Student: The target is a bacterial SH3 domain from Lachnospiraceae.

Target sequence: MSEERKENQSVQTAASDTKNENIKILGVIESCGYLRVRKEPNKEADVIATIPVGTMVELVNDEVIDGFYAVHIEAGDGYCMADYIHITYPEKE

Starting antibody Fv: VH: QVQLVQSGAEVKKPGSSVKVSCKASGGMFSLFAIHWVRQAPGQGLEWIGRILAFFDLTNYNQKFKGRATITADKSTSTAYMELSSLRSEDTAVYYCAKSGQPSSFYFDYWGQGTLVTVSS VL: QIQLTQSPSSLSASVGDRVTITCSASSSFNPLYWYQQKPGKAPKAWIYYTSFLQSGVPSRFSGSGSGTDYTLTISSLQPEDFATYYCQQQYGLLATFGGGTKVEIK

Structure prediction before any mutation:
């Protein structure tokens, strides 16, 4: 399976505090069959894992670095294209 | 530090249904992916399906589609697996398990298992 | 459809032996994991992503592999290592277990 491109919602507004480091952030994979997890936040970086559509991933934080989110996977942290991830804050519901 | 505690053993007749519970503690249940795996006596492990607790989003092994239903209750941190139209070959220990990260299928915590016996 | 062929299905070995268990998988991009199970107990997470040992797993265990061929190796078998070992792979949103390898005392 390869990545498929679709529009992703890119912006969430958070509270104005500086203590966001403990806030849990989930990303749902949208608009592609599989999303590559890369070692660095660029399209040329090594692929260390893939995440199929229909699952979720925990984000390191909500910062976008060169079009990527940092994500947690079992092998460590990696980077996924933000275009394919819709983020939510389960604790703010 | 996650613990998964399952409901007790069940004896069922063919054609009936069983619903096994899996109560989680020691983490944020909304972030969990909960999987169900069974093991018939003297046999290997067989994956049934999983649920993403926050989204109530399920996936099933095709073998069990139409018979297995996996649900979650976030208010009680409990996942459920219901298997309908039971047959004698459904006799097994049913385990719930949590993936280490919700995107993965590596099961780092397992419940104690629930024996379901289907006898005619 | 993913298939995992695990071999041997059982083996007998003595304390101190080197033991190798193999698992043939259908894809190199899909993670491969190992579990240890003792009779009457739930499986335990053992090795993830081919070669990373779960916390608490003794260093005599190692995992390796690439492409479709993976191994679990015990460098010097100990009495507590007699168990059944399962490989498992994720493919998309599906999980498949190998048939298991029962390691028995000779």
């Amino acid at each position: 399976m390869s990545e498929e491109r679709k529009e992703n919602q890119s912006v969430q507004t958070a509270a104005s505090d500086t203590k966001n480091e403990n806030i849990k952030i989930l990303g749902v994979i949208e608009s592609c069959g599989y999303l590559r997890v890369r070692k660095e936040p660029n399209k040329e970086a090594d692929v260390i894992a893939t995440i199929p559509v229909g699952t979720m991933v925990e984000l390191v934080n909500d910062e976008v670095i060169d079009g990527f989110y940092a994500v947690h996977i079992e092998a460590g942290d990696g980077y996924c294209m933000a275009d394919y991830i819709h983020i939510t804050y389960p604790e703010k519901e | 530090q996650v613990q998964l505690v399952q409901s007790g053993a069940e004896v069922k007749k063919p054609g009936s249904s069983v619903k096994v519970s899996c109560k989680a503690s020691g983490g944020m249940f909304s972030l969990f992916a909960i999987h169900w795996v069974r093991q018939a006596p003297g046999q290997g492990l067989e994956w049934i399906g999983r649920i993403l607790a926050f989204f109530d989003l399920t996936n099933y092994n095709q073998k069990f589609k139409g018979r297995a239903t996996i649900t979650a209750d976030k208010s009680t941190s409990t996942a459920y697996m219901e298997l309908s139209s039971l047959r004698s070959e459904d006799t097994a220990v049913y385990y719930c398990a949590k993936s280490g990260q919700p995107s993965s299928f590596y099961f780092d915590y397992w419940g104690q298992g629930t024996l379901v016996t289907v006898s005619s | 459809q993913i298939q995992l062929t695990q071999s041997p299905s059982s083996l007998s070995a003595s304390v101190g032996d080197r033991v190798t268990i193999t698992c043939s998988a259908s894809s190199s991009f899909n993670p491969l994991y190992w579990y240890q199970q003792k009779p009457g107990k739930a499986p335990k997470a053992w090795i993830y992503y081919t070669s990373f040992l779960q916390s608490g797993v003794p260093s005599r265990f190692s995992g390796s592999g690439s492409g479709t061929d993976y191994t679990l190796t015990i460098s010097s078998l100990q009495p507590e290592d007699f168990a059944t070992y399962y490989c498992q792979q994720q493919y998309g949103l599906l999980a498949t277990f190998g048939g298991g390898t029962k390691v028995e005392i000779k």

Tutor: All the structures and outcomes here come from comparing computed models of the interface, and none is measured.

Student: Numbering each chain sequentially, with H: for heavy, L: for light and no prefix for the target, what does H:Phe54→Ile do?

Tutor: It is predicted to impair binding. In the starting design, this CDR-H2 ring rests against the target's Leu26, Thr88, Pro90 and Glu93. With isoleucine the antibody has no reliable placement, perhaps because a smaller, branched side chain covers that patch less well. The start remains the incumbent, the design each new variant builds on and is compared with.

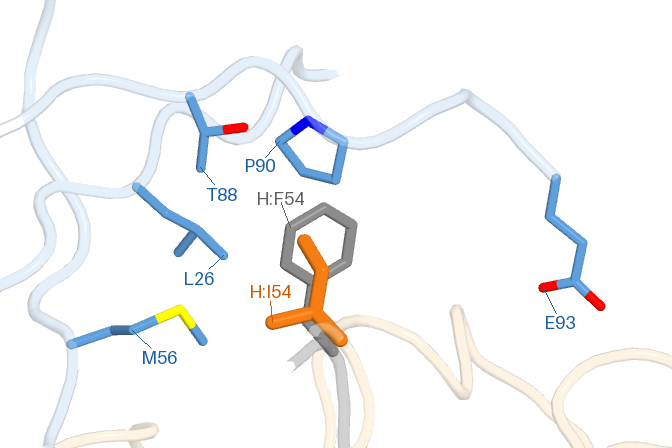
H:Phe54→Ile, with the old side chain in gray, the new one in orange, and target residues including Leu26, Thr88 and Pro90 in blue. Dashes in these pictures mark polar contacts in a single prediction; a bond that most other predictions lack is treated as absent in the text.

Student: What about H:Pro102→Leu with L:Phe52→Val?

Tutor: Predicted binding is about the same, so neither is kept. In CDR-H3, the proline touches Met56 and its backbone hydrogen-bonds to Thr55, whereas leucine meets Ile73 in a shifted pose. In CDR-L2, valine loses a faint contact with Ala75. Elsewhere, gains in CDR-H2 may offset losses in CDR-H1.

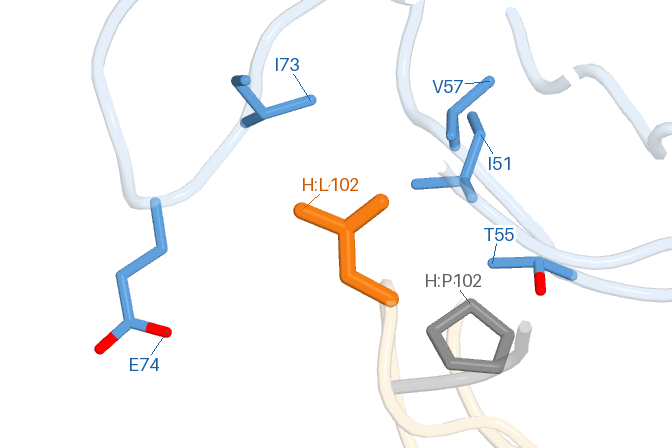
H:Pro102→Leu near Thr55 and Ile73, with the old binder laid onto the new pose.

Student: And H:Asn59→Arg with H:Pro102→Asp?

Tutor: This design is predicted to impair binding severely. H:Asn59 in CDR-H2 only grazes Gly54, while the proline lies against Met56, and the variant finds no dependable pose. A carboxylate beside methionine could be costly, but the two effects cannot be separated.

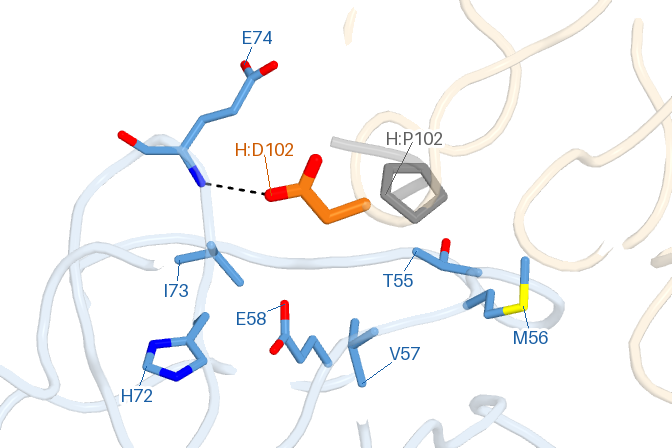
H:Pro102→Asp near Thr55, Met56 and Glu58.

Student: How does H:Phe54→Leu fare?

Tutor: It is predicted to impair binding, and the incumbent stays. Leucine is hydrophobic but lacks the broad, flat face that spans Leu26 and Pro90. That may matter here, though the modelled complex is too uncertain to show new contacts.

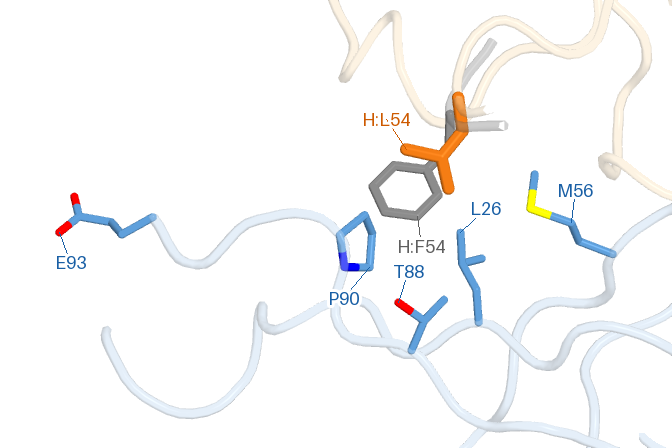
H:Phe54→Leu near Leu26, Thr88 and Pro90.

Student: What happens with H:Gln101→Trp?

Tutor: It is predicted to improve binding, and this design becomes the incumbent. The CDR-H3 glutamine touches His72, Ile73 and Glu74, with a backbone hydrogen bond to Glu74. Tryptophan keeps just the packing against Ile73 and Glu74, where its large ring plausibly fits better. The light chain also engages more: L:Tyr33 hydrogen-bonds to Glu74 and L:Tyr49 to the Ile48 backbone, although H:Tyr106 leaves Glu74.

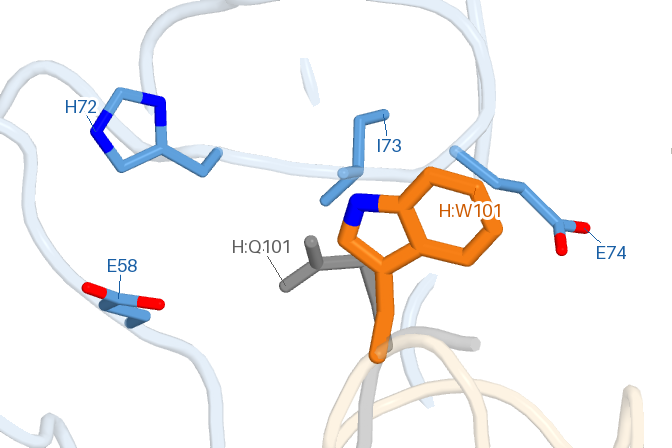
H:Gln101→Trp near His72, Ile73 and Glu74.

Student: What does H:Ser103→Arg do?

Tutor: The prediction is impaired binding, so serine stays. This CDR-H3 residue nestles against Ile51 and Val57 and forms a backbone-to-backbone hydrogen bond with Met56. Arginine makes no lasting contact, and the antibody docks differently. Its long side chain probably cannot fit where the backbones come so close.

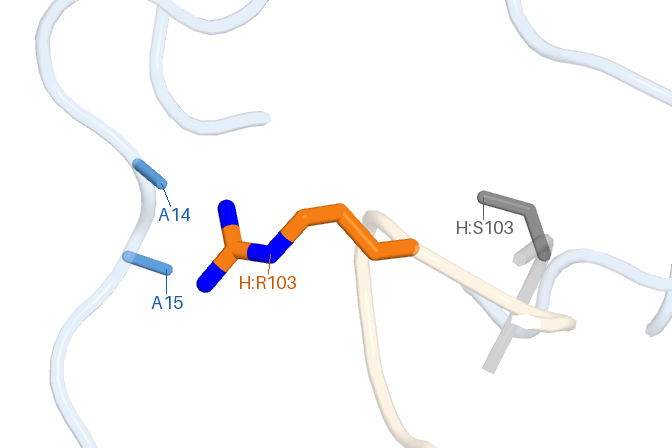
H:Ser103→Arg near Ala14 and Ala15, with the old binder laid onto the new pose.

Student: And H:Phe54→Leu, now with H:Trp101 present?

Tutor: This time predicted binding is essentially unchanged, and phenylalanine is retained. Its contacts with Leu26, Thr88 and Pro90 give way to leucine's light brush with Leu26 and Met56. The pose shifts, and H:Pro102 loses its hydrogen bond to Thr55. The tryptophan may make the interface less dependent on this ring, so a substitution's cost can vary with its background.

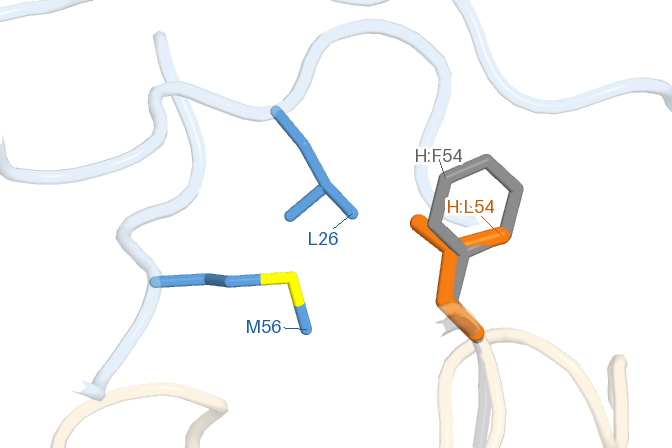
H:Phe54→Leu near Leu26 and Met56, with the old binder laid onto the new pose.

Student: How about H:Pro102→Ala with L:Gly92→Phe?

Tutor: Together they are predicted to impair binding greatly, leaving no trustworthy pose. In the incumbent, the proline meets Thr55 and Met56, and the CDR-L3 glycine's backbone hydrogen-bonds to Tyr34. Alanine could loosen one loop, or phenylalanine crowd the other; this design cannot tell us which.

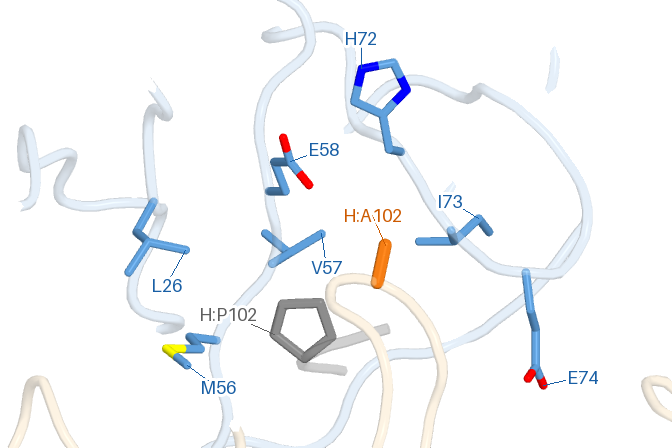
H:Pro102→Ala near Leu26 and Met56, with the variant laid onto the earlier design's pose.

Student: What about H:Phe54→Ile with H:Trp101→Lys?

Tutor: Binding is predicted to be badly impaired. The pair removes one aromatic ring from Leu26, Thr88 and Pro90 and another from Ile73 and Glu74. No convincing complex forms, and either loss could contribute.

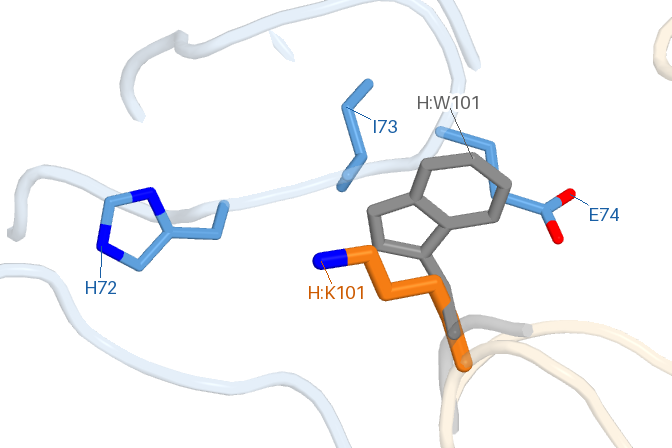
H:Trp101→Lys near His72, Ile73 and Glu74.

Student: And H:Trp101→Lys alone?

Tutor: That suffices to impair predicted binding severely, again without a settled pose. Lysine might look like a natural partner for Glu74, but the tryptophan lies against both that residue and Ile73. A thin, flexible, charged chain seems a poor replacement for that surface.

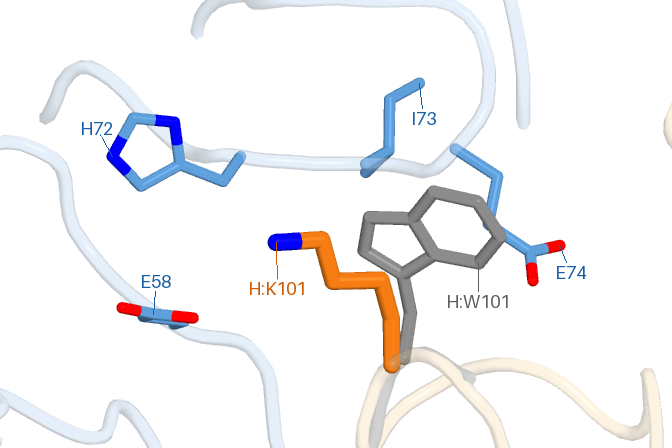
H:Trp101→Lys near Glu58, Ile73 and Glu74.

Student: What does H:Trp101→Leu give?

Tutor: Leucine is predicted to impair binding, though less than lysine. It still reaches Ile73 and Glu74, while H:Ser103 loses touch with Ile51. Hydrophobic character apparently does only part of the large ring's job, so tryptophan stays.

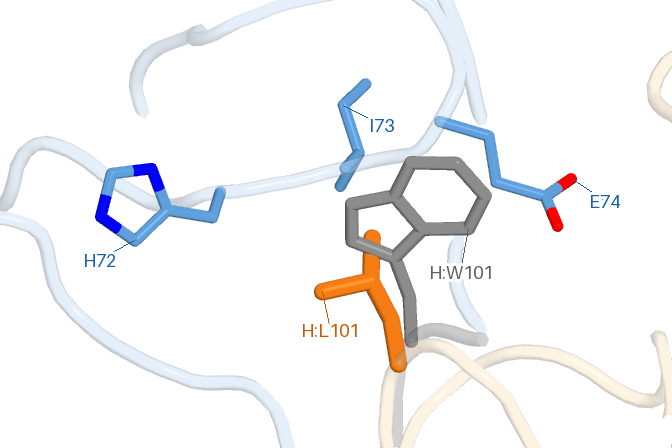
H:Trp101→Leu near His72, Ile73 and Glu74.

Student: How does H:Phe55→Leu fare?

Tutor: This substitution is predicted to improve binding and joins H:Trp101 in the incumbent. Both side chains touch Val28 and Met56 from CDR-H2. Neighbouring H:Phe54 now reaches Met56, while H:Pro102 loses its bond to Thr55 and H:Ser103 its contact with Val57. Leucine may let the loop settle more snugly, but the contacts do not clearly explain the gain.

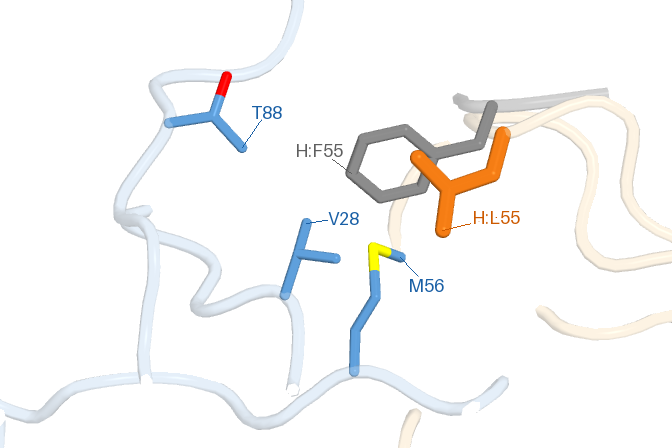
H:Phe55→Leu near Val28, Met56 and Thr88.

Student: What happens with L:Gln90→Tyr?

Tutor: It is predicted to impair binding sharply. The CDR-L3 glutamine only skims Pro52, so losing that contact hardly accounts for the result. The variant cannot be placed with confidence; perhaps the bulky ring disturbs the loop.

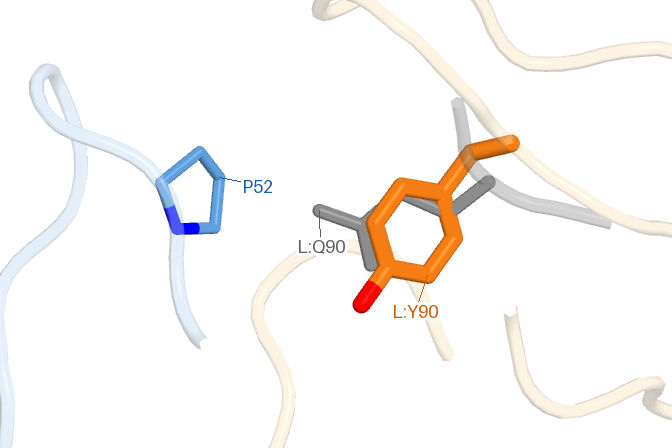
L:Gln90→Tyr near Pro52, with the variant laid onto the earlier design's pose.

Student: And H:Pro102→Val?

Tutor: A large impairment of binding is predicted. Proline sits against Met56, and valine yields no reliable arrangement. Leucine was tolerated in an earlier paired design, so proline is not the only possibility. Valine's branching close to the backbone may suit this loop's shape poorly.

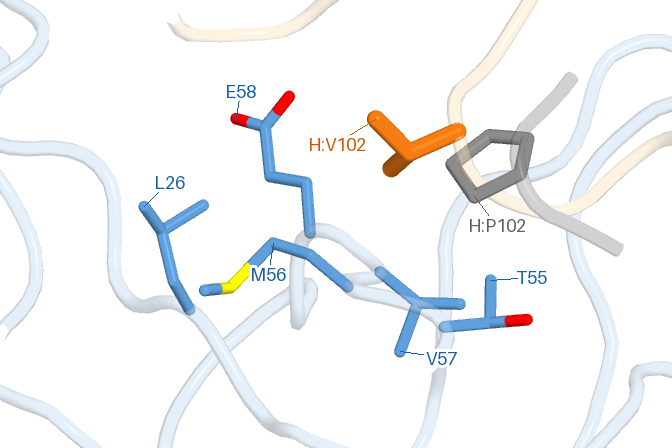
H:Pro102→Val near Leu26, Thr55 and Met56.

Student: What about H:Phe105→Leu?

Tutor: That is predicted to impair binding. The CDR-H3 ring has only a glancing contact with Thr55, and leucine has no consistent one, although H:Pro102 and L:Leu93 both gain contact with Thr55. These changes do not explain the loss; the ring might support the loop from within the antibody.

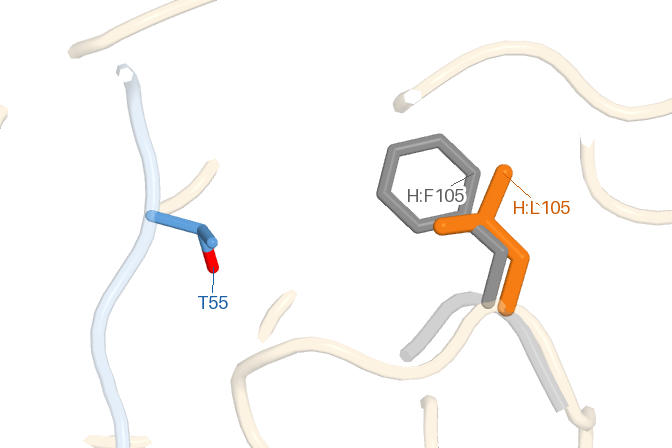
H:Phe105→Leu near Thr55.

Student: What does L:Leu93→Asp do?

Tutor: Aspartate is predicted to impair binding heavily, and the incumbent stands. The CDR-L3 leucine covers Pro52 and Gly54, while the variant has no well-defined pose. Neither target residue offers a positive charge, so burying a carboxylate there would probably strip away its water for little return.

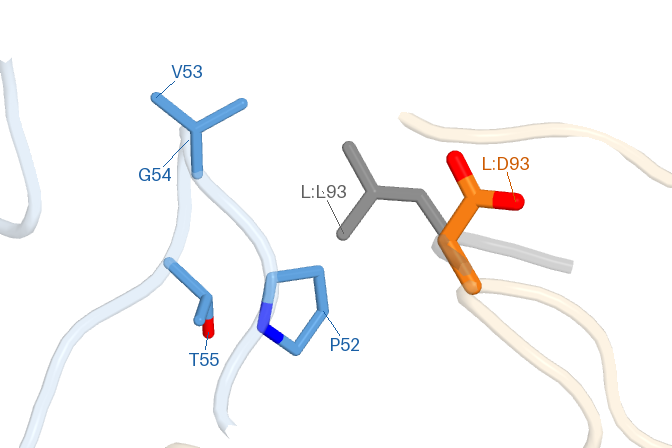
L:Leu93→Asp near Pro52, Val53 and Gly54.

Student: How about H:Met28→Arg with H:Leu31→Ile?

Tutor: The pair is predicted to improve binding, and both CDR-H1 substitutions enter the incumbent. By this stage the methionine has no stable contact. Arginine hydrogen-bonds to the backbones of Glu21, Ile23 and Glu91 and lies against Glu93, and its own backbone also bonds to Glu21. At H:31, contacts with Lys24 and Leu26 become contacts with Ile23, Leu26 and Met56. The pose shifts, and H:Phe29 and H:Ser30 gain hydrogen bonds to Glu93. A long, positive hydrogen-bond donor plausibly suits these acidic loops, but neither substitution can be credited alone.

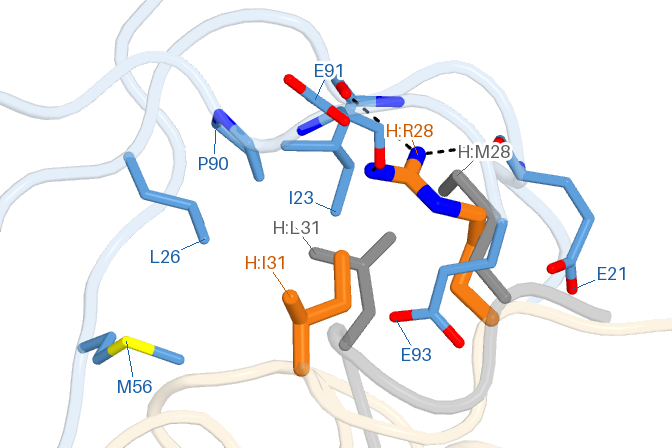
H:Met28→Arg and H:Leu31→Ile near Glu21, Ile23, Leu26 and Glu93, with the old binder laid onto the new pose.

Student: And H:Ile31→Pro?

Tutor: Predicted binding holds about level, so isoleucine stays. Proline keeps Leu26 but gives up Ile23 and Met56, and the shifted pose loses the bonds from H:Phe29 and H:Ser30 to Glu93. In possible compensation, H:Phe54 reaches Leu26 and H:Asp108 forms a salt bridge with Lys19.

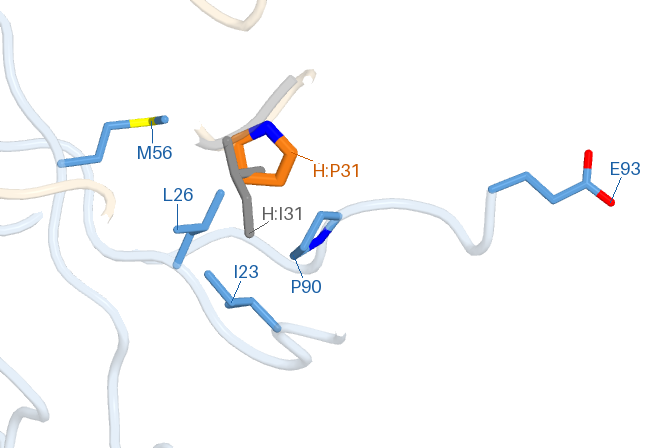
H:Ile31→Pro near Ile23, Leu26 and Met56.

Student: Which design comes out best overall?

Tutor: The one carrying H:Met28→Arg, H:Leu31→Ile, H:Phe55→Leu and H:Gln101→Trp, with the light chain unchanged. It is predicted to bind far better than the start, and its interface is modelled with confidence.

Its sequence: VH: QVQLVQSGAEVKKPGSSVKVSCKASGGRFSIFAIHWVRQAPGQGLEWIGRILAFLDLTNYNQKFKGRATITADKSTSTAYMELSSLRSEDTAVYYCAKSGWPSSFYFDYWGQGTLVTVSS VL: QIQLTQSPSSLSASVGDRVTITCSASSSFNPLYWYQQKPGKAPKAWIYYTSFLQSGVPSRFSGSGSGTDYTLTISSLQPEDFATYYCQQQYGLLATFGGGTKVEIK

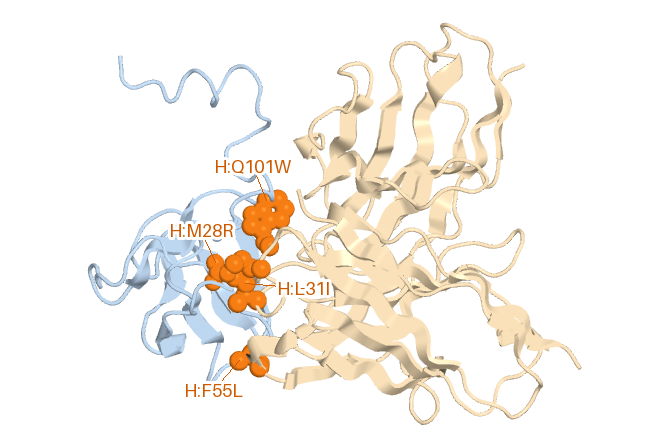
The whole final complex, with the target in pale blue, the binder in pale orange and the side chains that differ from the start as orange spheres.

Student: So what does this target want from a binder?

Tutor: The predictions favor hydrophobic cover around Met56 and the nearby Ile23, Leu26, Val28 and Pro90, supplied by H:Ile31, H:Leu52, H:Phe54, H:Leu55 and H:Pro102. The preferred size depends on position: leucine beats phenylalanine at H:55, while phenylalanine is the safer choice at H:54.

In CDR-H3, they favor tryptophan at H:101 against Ile73 and Glu74, proline at H:102, and a small serine at H:103, where the backbone pairs with that of Met56. Polar contacts surround this core, with H:Ser104 and L:Tyr33 bonding to Glu74. Arginine at H:28, favored together with H:Ile31, reaches the acidic loops, and L:Leu93 provides nonpolar cover for Pro52 and Gly54.

The predictions argue against lysine or leucine at H:101, valine at H:102, arginine at H:103 and aspartate at L:93. They also favor keeping H:Phe105 and L:Gln90, which hardly touch the target yet prove costly in the models when changed to leucine and tyrosine, respectively.